# Designing a nanobody against an anti-sigma-factor antagonist

The target is an anti-sigma-factor antagonist from Actinosynnema.

Target sequence: MWGDRTLSTSTVRVDESVVVLRVRGGVDVATAPVLREALEAARADVVVVDLTGVDFFTSWGIEPLVQSHDRLLDRAGALHLVVTRQIRRVLSSVGLHHVLQMHGSAEAALAAVAEADEWG

Starting nanobody, numbered sequentially along the chain: QVQLQESGGGLVQPGGSLRLSCAASGFDFSLYLMYWVRQAPEKGLEWVSTIIPDNPYKYYKDSVKGRFTVSRDNAKNTLYLQMNSLKPEDAAQYYCATLPEYGYDEADYRGQGTQVTVSS

Predicted starting complex, target first:
Amino acid sequence: MWGDRTLSTSTVRVDESVVVLRVRGGVDVATAPVLREALEAARADVVVVDLTGVDFFTSWGIEPLVQSHDRLLDRAGALHLVVTRQIRRVLSSVGLHHVLQMHGSAEAALAAVAEADEWG
Amino acid sequence: QVQLQESGGGLVQPGGSLRLSCAASGFDFSLYLMYWVRQAPEKGLEWVSTIIPDNPYKYYKDSVKGRFTVSRDNAKNTLYLQMNSLKPEDAAQYYCATLPEYGYDEADYRGQGTQVTVSS
């Protein structure tokens, strides 16, 4: 079985401050650069990364997410993730549930974003 | 093939310091995130700290932040945990760990651990 994976991304702008980055496919050593480039290209104060279309997620996906989180935080923005149970388990095993804002659905993520924006 | 071996544990008084080491082999250490977990008697594994290969991403459990410092020396394939201001609640078997390359498998790679005892 060949280990070649594909990863595709698309961006949906919710409003002037918020984008949803949808990710589909597998995240591994070969595709992590695609994820990194998509995260770097997402121009918004708040980025919601929808990982529910990801059917294979390895530790190689972690660094791009952390880099994006740090970059957004430096600009007073935020990163939100929509995760499957498997991805949540991987991220939690290395303590990133204390760092990354994870949600079970896009609706929950967007509700959290809207709540944070009520006073600003 | 992945091998991790912790060392540097011991008995220390409250307020004391220890430096744990984790010797790694069987993989390209410089490319992988590493983390520390600990287990006190009759308790589950508790995440302590994570270091990501790209500098300077280091993360800590809230209760150890400011007291513990994780670091890595890629030339020596060694992970470190500097533990200062030790408290009785820090007493545990400490393990270094990394995630499997192809893994959504439930098991991480861990060493046999090193015991930290804090006694007043």

All structures and changes in binding described here are computed, not measured.

## Trial 1

Q: What happens when the binder changes Ile52 to Lys, Tyr57 to Ala and Tyr104 to Thr? On the target, Ile52 touches Glu63 and Val66, Tyr57 lies against Val66, Gln67 and Asp70, and Tyr104 meets Phe56 and Gln86.

A: Predicted affinity falls sharply, and the starting design remains the running best. The complex cannot be modelled reliably, but losing aromatic rings while placing a charge beside target Val66 plausibly spoils the packing.

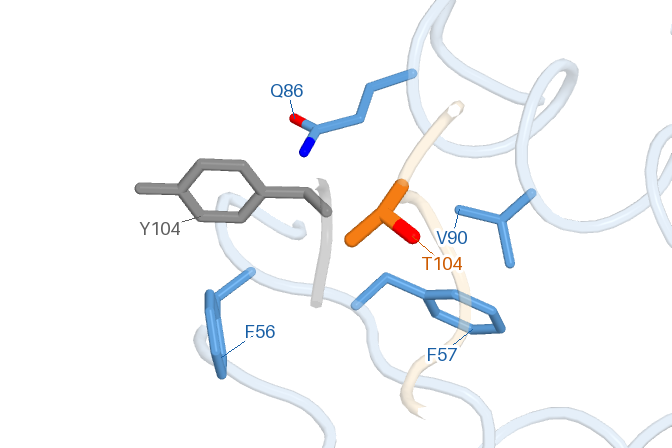
Tyr104 to Thr, overlaid on the earlier pose, with the old side chain gray, the new one orange and target Phe56, Phe57, Gln86 and Val90 blue. Dashes in these pictures mark polar contacts in a single prediction; some don't hold up in repeat predictions, and the text doesn't count them.

## Trial 2

Q: How does the binder fare with Tyr35 to Leu, Ile52 to Tyr and Glu101 to Asn? Tyr35 rests on target Val94, Ile52 meets target Glu63 and Val66, and Glu101 grazes target Thr58 and Trp60.

A: There is a large fall in predicted affinity, so the substitutions are discarded. No trustworthy pose emerges. Leucine may cover Val94 poorly, or tyrosine may crowd position 52.

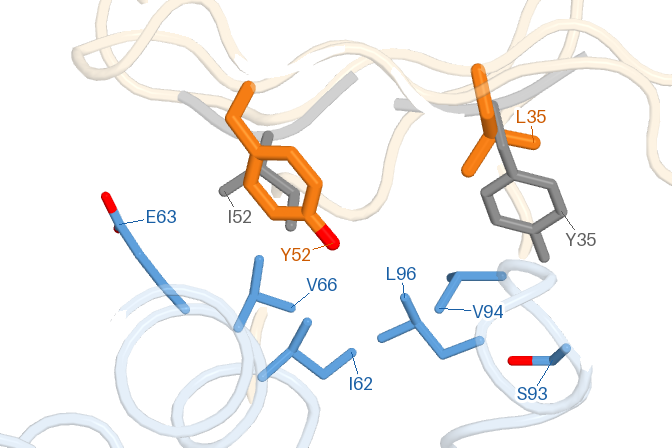
Ile52 to Tyr and Tyr35 to Leu, near target Glu63, Val66 and Val94.

## Trial 3

Q: What about Leu33 to Tyr, Tyr35 to Ala and Asp54 to Tyr? Binder Leu33 touches target Ile62 and, with Tyr35, covers target Val94, while Asp54 sits against the similarly charged target Glu63.

A: Predicted affinity falls steeply, and the starting design stays. The new contacts are uncertain, but enlarging one side chain and shrinking another could disrupt the fit around Val94.

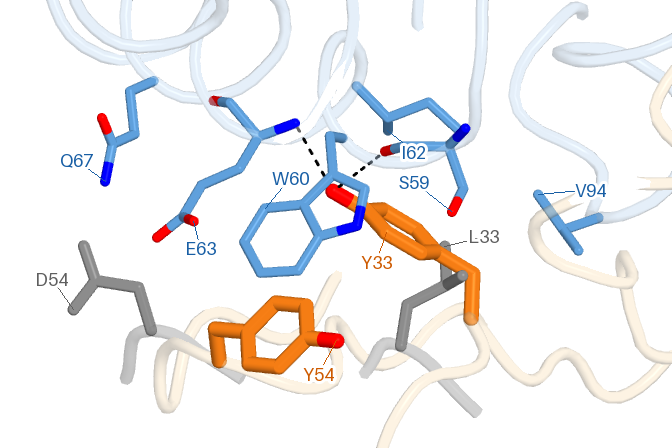
Leu33 to Tyr and Asp54 to Tyr, near target Ile62, Glu63 and Val94.

## Trial 4

Q: What follows from Ile52 to Met, Asp54 to Ser and Asp108 to His? Binder Ile52 contacts target Glu63 and Val66, Asp54 lies close to that same glutamate, and Asp108 has no lasting contact.

A: Predicted affinity rises, making this the running best. Met52 settles against target Ile62, Ser54 hydrogen-bonds to Glu63, and His108 brushes target Ser93. Trading repulsion between acids for a hydrogen bond is a likely contributor, though no substitution is tested alone.

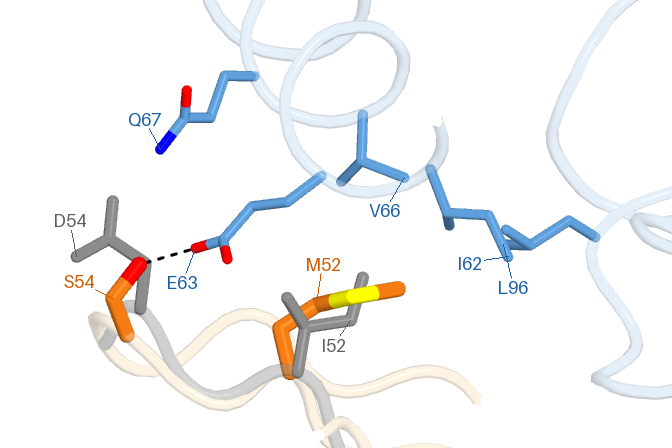
Ile52 to Met and Asp54 to Ser, beside target Ile62, Glu63 and Val66.

## Trial 5

Q: Binder Leu31 leans on target Trp60, while Glu101 and Tyr102 just reach target Thr58. What do Leu31 to Asn, Glu101 to Asp and Tyr102 to Thr do?

A: They bring a rise in predicted affinity and are all carried forward. Asn31 still meets Trp60, Asp101 hydrogen-bonds to it, and Thr102 skims target Phe56 and Thr58. The shorter acid may be better placed to accept a bond from the tryptophan.

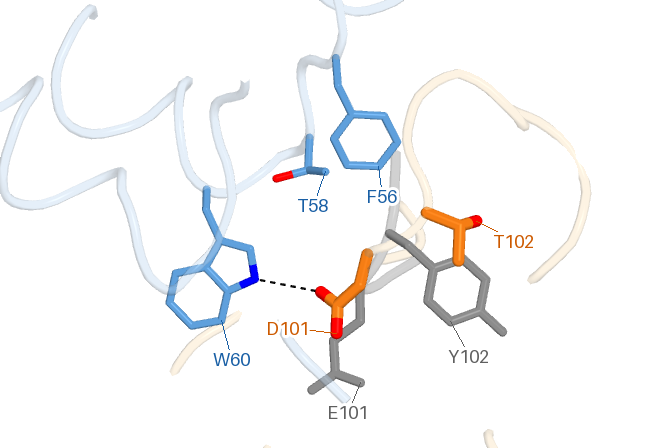
Glu101 to Asp and Tyr102 to Thr, with target Phe56, Thr58 and Trp60.

## Trial 6

Q: What is the effect of Thr102 to Val, Tyr104 to Thr and Ala107 to Glu? Binder Thr102 lightly touches target Phe56 and Thr58, Tyr104 rests on target Gln86, and Ala107 has no regular partner.

A: Predicted affinity falls, and the trial 5 design stands. Val102 keeps the light contacts, while neither Thr104 nor Glu107 engages the target steadily. The cost may come from losing the tyrosine's packing with nothing to replace it.

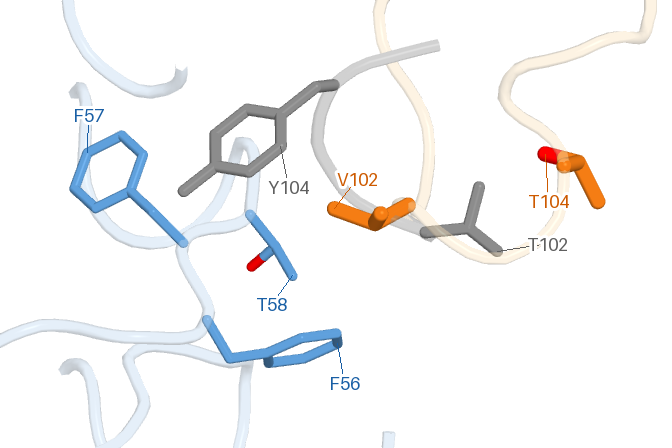
Tyr104 to Thr and Thr102 to Val near target Phe56, Phe57 and Thr58, with the old binder overlaid on the new pose.

## Trial 7

Q: How about Tyr57 to Leu, Leu99 to Val and Tyr104 to Leu? On the target, Tyr57 spans Val66, Gln67 and Asp70, Leu99 touches Ser59 and Val94, and Tyr104 meets Gln86.

A: The set is dropped after a large fall in predicted affinity. Leu57 only grazes Val66 and Asp70, Val99 keeps Ser59 but loses Val94, and Leu104 shifts to target Phe56 and Phe57. Binder Tyr32 also leaves target Trp60. The smaller side chains probably cover the target's helices less well.

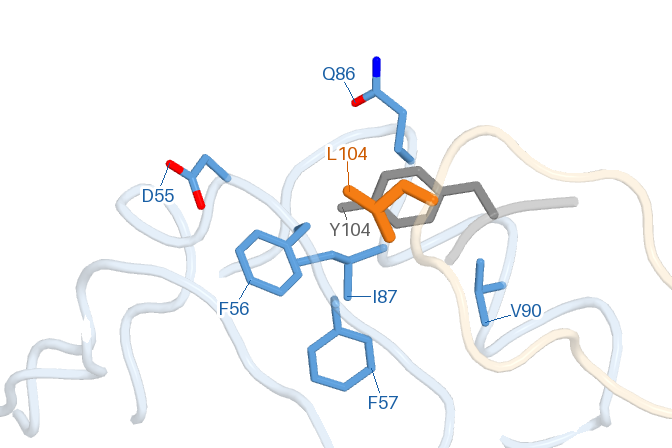
Tyr104 to Leu, among target Phe56, Phe57, Gln86 and Val90.

## Trial 8

Q: Binder Pro100 brushes target Ser59, Tyr104 lies against target Gln86, and Glu106 just reaches target Arg89. What comes of Pro100 to Leu, Tyr104 to Thr and Glu106 to Val?

A: Predicted affinity rises, and this becomes the running best. Leu100 has no stable contact, but Thr104 meets target Phe56 and Val106 meets target Thr58. Binder Asp101 gains contact with Thr58 and hydrogen bonds to Ser59's backbone and side chain, while binder Leu99 loses Ser59. Since Thr104 also appears in trial 6, the gain probably reflects a combined resettling of the CDR3 loop.

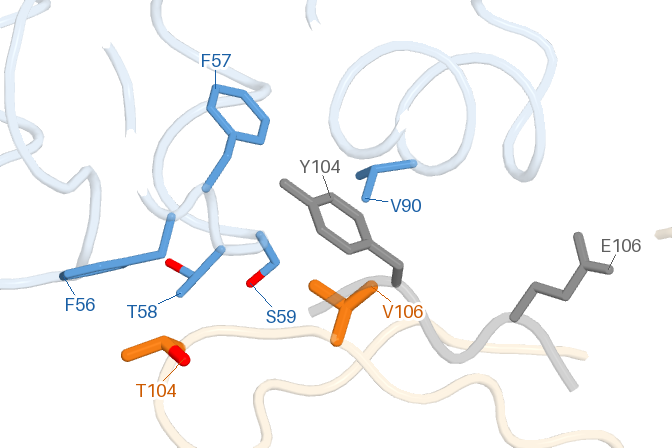
Tyr104 to Thr and Glu106 to Val near target Phe56, Thr58 and Ser59, with the old binder overlaid on the new pose.

## Trial 9

Q: What results from Tyr35 to Arg, Ser54 to Phe and Tyr59 to Phe? Binder Tyr35 covers target Val94, and Ser54 hydrogen-bonds to target Glu63. Binder Tyr59 sits on target Val66, Leu96 and Val99 and hydrogen-bonds to Asp70.

A: Predicted affinity falls far below the running best, which is kept. Without a dependable pose the cause is unclear, though a charge beside nonpolar Val94 and a bulky ring beside Glu63 are both suspects.

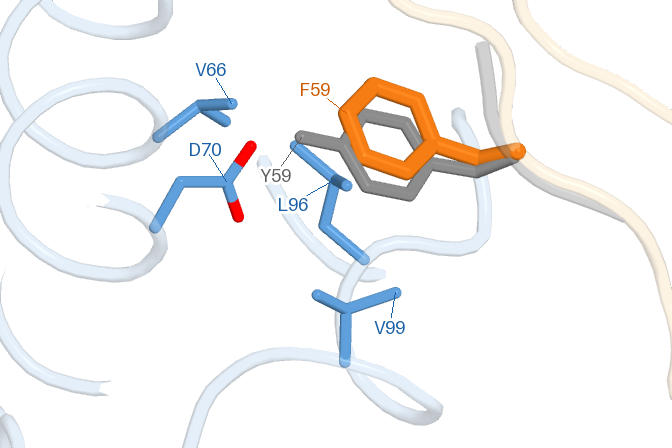
Tyr59 to Phe, overlaid on the earlier pose, with target Val66, Asp70, Leu96 and Val99.

## Trial 10

Q: What do Asn31 to Lys, Ser54 to Asp and Thr104 to Tyr bring? Binder Asn31 touches target Trp60, Ser54 bonds to target Glu63, and Thr104 rests on target Phe56.

A: A steep fall in predicted affinity rules them out. Lys31 keeps Trp60 and Tyr104 meets target Arg5 and Phe56, but Asp54 puts negative charge back beside Glu63. Binder His108 also loses a hydrogen bond it now makes to target Ser93 in the running best. The repulsion and lost bonds may both matter.

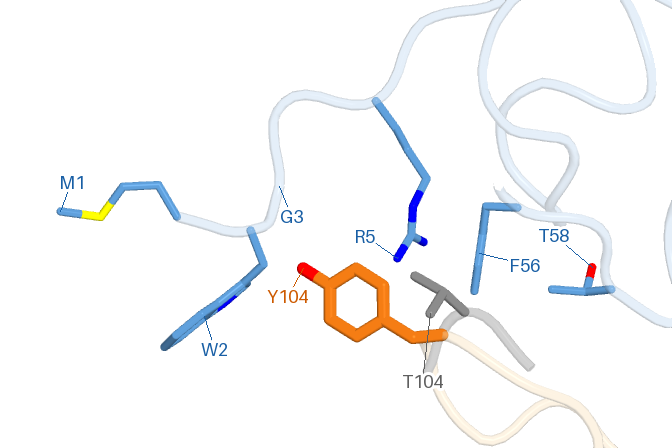
Thr104 to Tyr, with target Trp2, Arg5, Phe56 and Thr58.

## Trial 11

Q: And Asn31 to Lys, Tyr59 to Asn and Thr104 to Leu? On the target, Asn31 meets Trp60, Thr104 meets Phe56, and Tyr59 covers Val66, Leu96 and Val99 while bonding to Asp70.

A: Predicted affinity falls heavily, and nothing is retained. Lys31 stays on Trp60, but Asn59 merely skims target Gly95, Leu96 and Val99, and Leu104 hardly reaches Phe56. Binder Met52 gains Val66, while His108 loses its bond to target Ser93. Removing the ring from a hydrophobic patch is a likely cost.

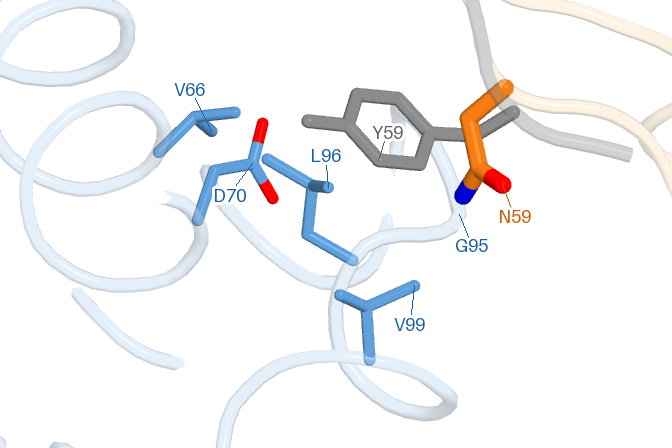
Tyr59 to Asn, facing target Val66, Asp70, Leu96 and Val99.

## Trial 12

Q: Binder Asn31, Ser54 and Val106 contact target Trp60, Glu63 and Thr58, respectively. How do Asn31 to Glu, Ser54 to Asp and Val106 to Pro fare?

A: The running best holds, as predicted affinity falls sharply. Glu31 keeps Trp60, Pro106 touches target Thr58 and Val90, and binder Leu99 regains target Ser59. Asp54 again lies near Glu63, and the unfavorable charge pairing may outweigh the added packing.

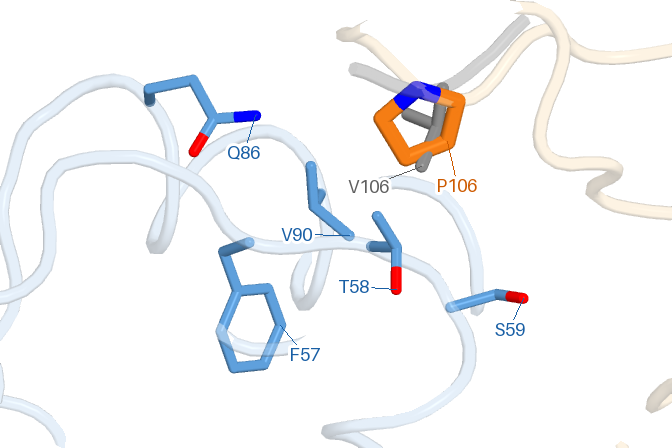
Val106 to Pro, near target Thr58, Ser59 and Val90.

## Trial 13

Q: What happens with Ser54 to Asp, Thr104 to Phe and His108 to Glu? Binder Ser54 and His108 hydrogen-bond to target Glu63 and Ser93, respectively, and Thr104 touches target Phe56.

A: Predicted affinity falls a long way, so the variant is set aside. Asp54 and Glu108 find no steady partners, Phe104 moves to target Trp2, and binder Asn55 bonds to Glu63 instead. These new contacts apparently fail to make up for the original ones.

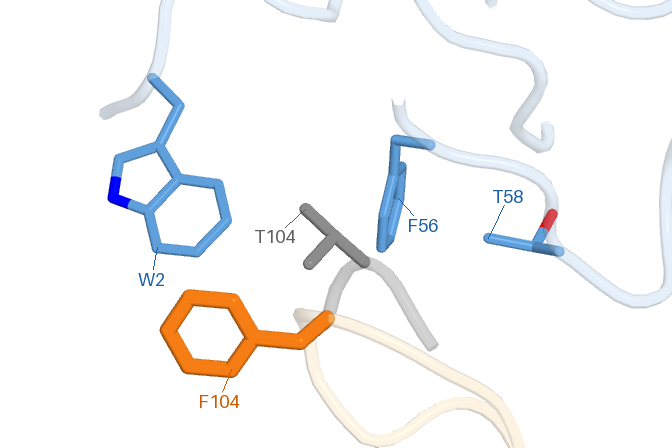
Thr104 to Phe, with target Trp2, Phe56 and Thr58.

## Trial 14

Q: What if Asn31 to Glu, Ser54 to Asp and Thr104 to Tyr are combined? The outgoing binder residues contact target Trp60, Glu63 and Phe56, in that order.

A: The fall in predicted affinity is large, and the trial 8 design remains. Glu31 only brushes Trp60, Tyr104 grazes target Arg5 and Phe56, Asp54 sits near Glu63, and binder His108 loses its bond to target Ser93. Every return to Asp54 accompanies a steep fall, which implicates the acid without isolating it.

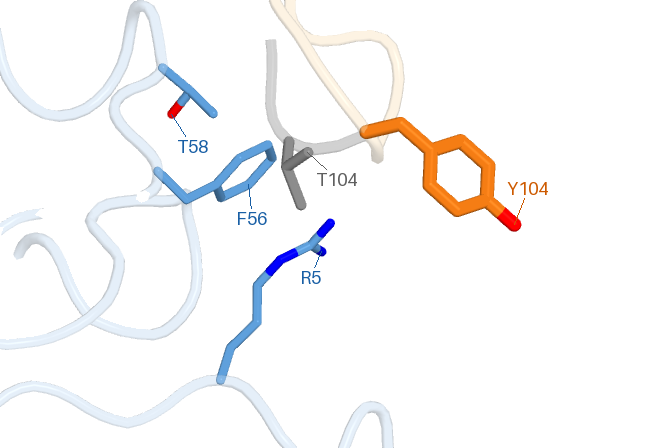
Thr104 to Tyr, beside target Arg5, Phe56 and Thr58.

## Trial 15

Q: How does the binder respond to Ser54 to Thr, Tyr59 to Phe and Thr104 to Asn? Ser54 bonds to target Glu63, Tyr59 covers target Val66, Leu96 and Val99 and bonds to Asp70, and Thr104 meets target Phe56.

A: Predicted affinity is about level, and the running best is unchanged. Thr54 keeps the Glu63 bond, Asn104 keeps Phe56, and Phe59 preserves the hydrophobic contacts without the Asp70 bond. This suggests that the ring matters more than its hydroxyl.

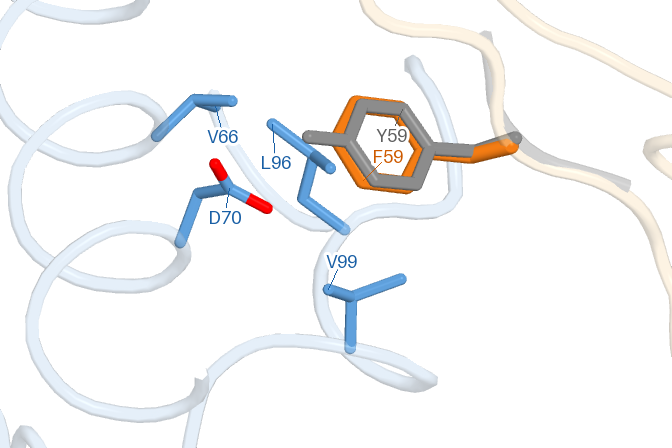
Tyr59 to Phe, against target Val66, Asp70, Leu96 and Val99.

## Trial 16

Q: What about Tyr35 to Ser, Ser54 to Asn and Asp101 to His? Binder Tyr35 rests on target Val94, and Ser54 bonds to target Glu63. Asp101 lies against target Thr58 and Ser59, hydrogen-bonding to Ser59 and Trp60.

A: Predicted affinity falls greatly, and none is adopted. Asn54 and His101 maintain the hydrogen bonds, but Ser35 scarcely reaches Val94. The missing ring is a plausible cause, consistent with the other substitutions at position 35, although His101 could also contribute.

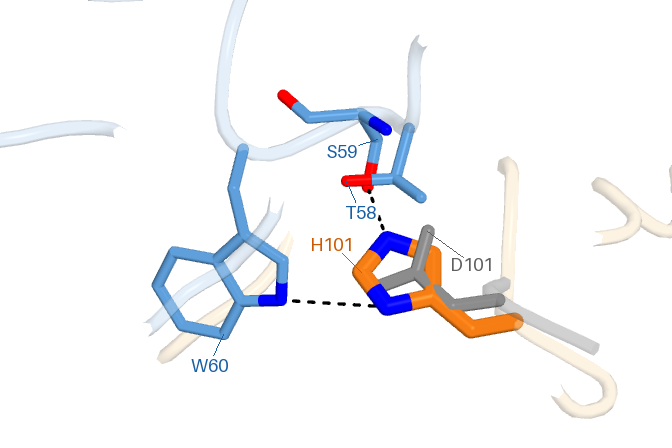
Asp101 to His, with target Thr58, Ser59 and Trp60.

## Trial 17

Q: Binder Asp28, Pro56 and Thr102 have no lasting target contact in the running best. What follows from Asp28 to Thr, Pro56 to Arg and Thr102 to Val?

A: A rise in predicted affinity makes this the running best. The new residues do not engage the target steadily either, though binder Met52 gains contact with target Val66. Their own contacts do not explain the result, so the effect may be indirect.

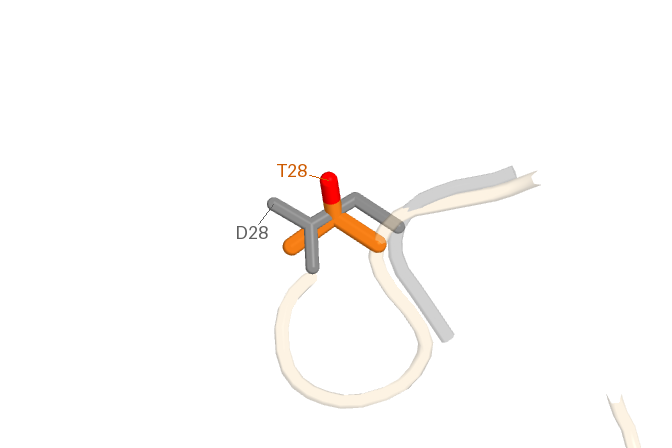
Asp28 to Thr, with no target residue near enough to show.

## Trial 18

Q: What is the effect of Thr104 to Tyr, Ala107 to Glu and His108 to Lys? Binder Thr104 meets target Phe56, Ala107 has no regular partner, and His108 both touches and hydrogen-bonds to target Ser93.

A: Predicted affinity holds roughly steady, so the substitutions are not kept. Tyr104 stays on Phe56, Glu107 finds no partner, and Lys108 only grazes Ser93. Binder Val106 gains contact with target Val90, perhaps offsetting the lost bond.

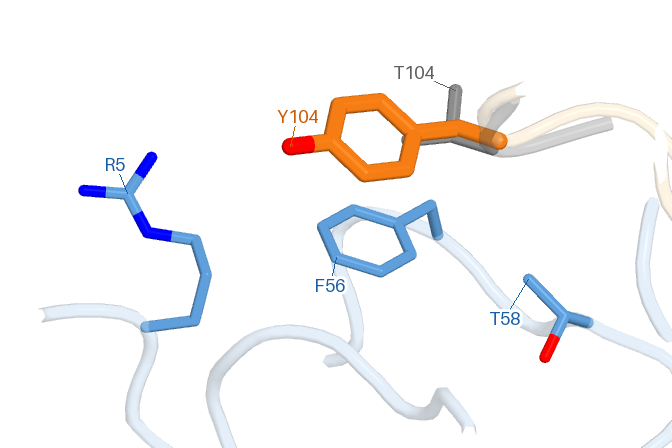
Thr104 to Tyr, near target Arg5, Phe56 and Thr58.

## What this target wants from a binder

The overall best design comes from trial 17 and carries the substitutions of trials 4, 5, 8 and 17. Its predicted affinity is far above that of the start, and its interface is modelled with confidence.

Final sequence: QVQLQESGGGLVQPGGSLRLSCAASGFTFSNYLMYWVRQAPEKGLEWVSTIMPSNRYKYYKDSVKGRFTVSRDNAKNTLYLQMNSLKPEDAAQYYCATLLDVGTDVAHYRGQGTQVTVSS

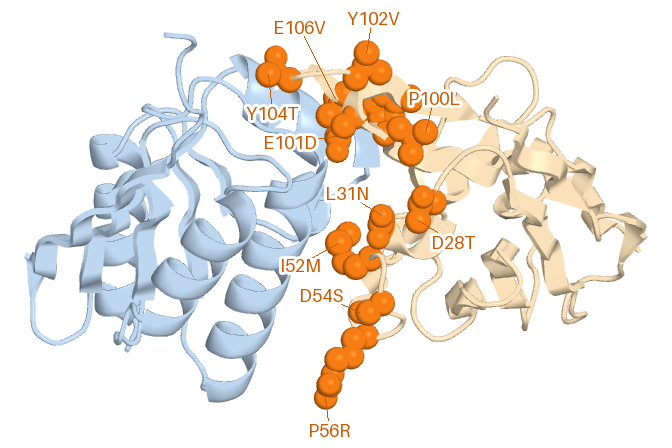
The final complex, with the target pale blue, the binder pale orange and side chains that differ from the start as orange spheres.

The predictions favor hydrophobic cover for the target's helices. Binder Leu33, Tyr35, Trp47 and Leu99 surround target Val94, whose backbone hydrogen-bonds to binder Trp47 and Thr50. Binder Met52 lies along target Ile62, Glu63 and Val66, and Tyr57 extends the cover to Gln67 and Asp70. Binder position 59 appears to need an aromatic ring, tyrosine or phenylalanine, over target Val66, Leu96 and Val99.

Around this core, they favor a small neutral side chain, serine or threonine, at binder position 54 near target Glu63, and binder Asp101 bonding to target Ser59 and Trp60. Binder Asn31, Thr104 and Val106 meet target Trp60, Phe56 and Thr58, respectively, with position 104 accepting several side chains. The bond from binder His108 to target Ser93 seems dispensable in at least one setting.

The changes to avoid, as inferred from grouped substitutions, are an acid at binder position 54 and loss of the aromatic rings at positions 35, 57 and 59. Each accompanies a large fall in predicted affinity whenever it is introduced.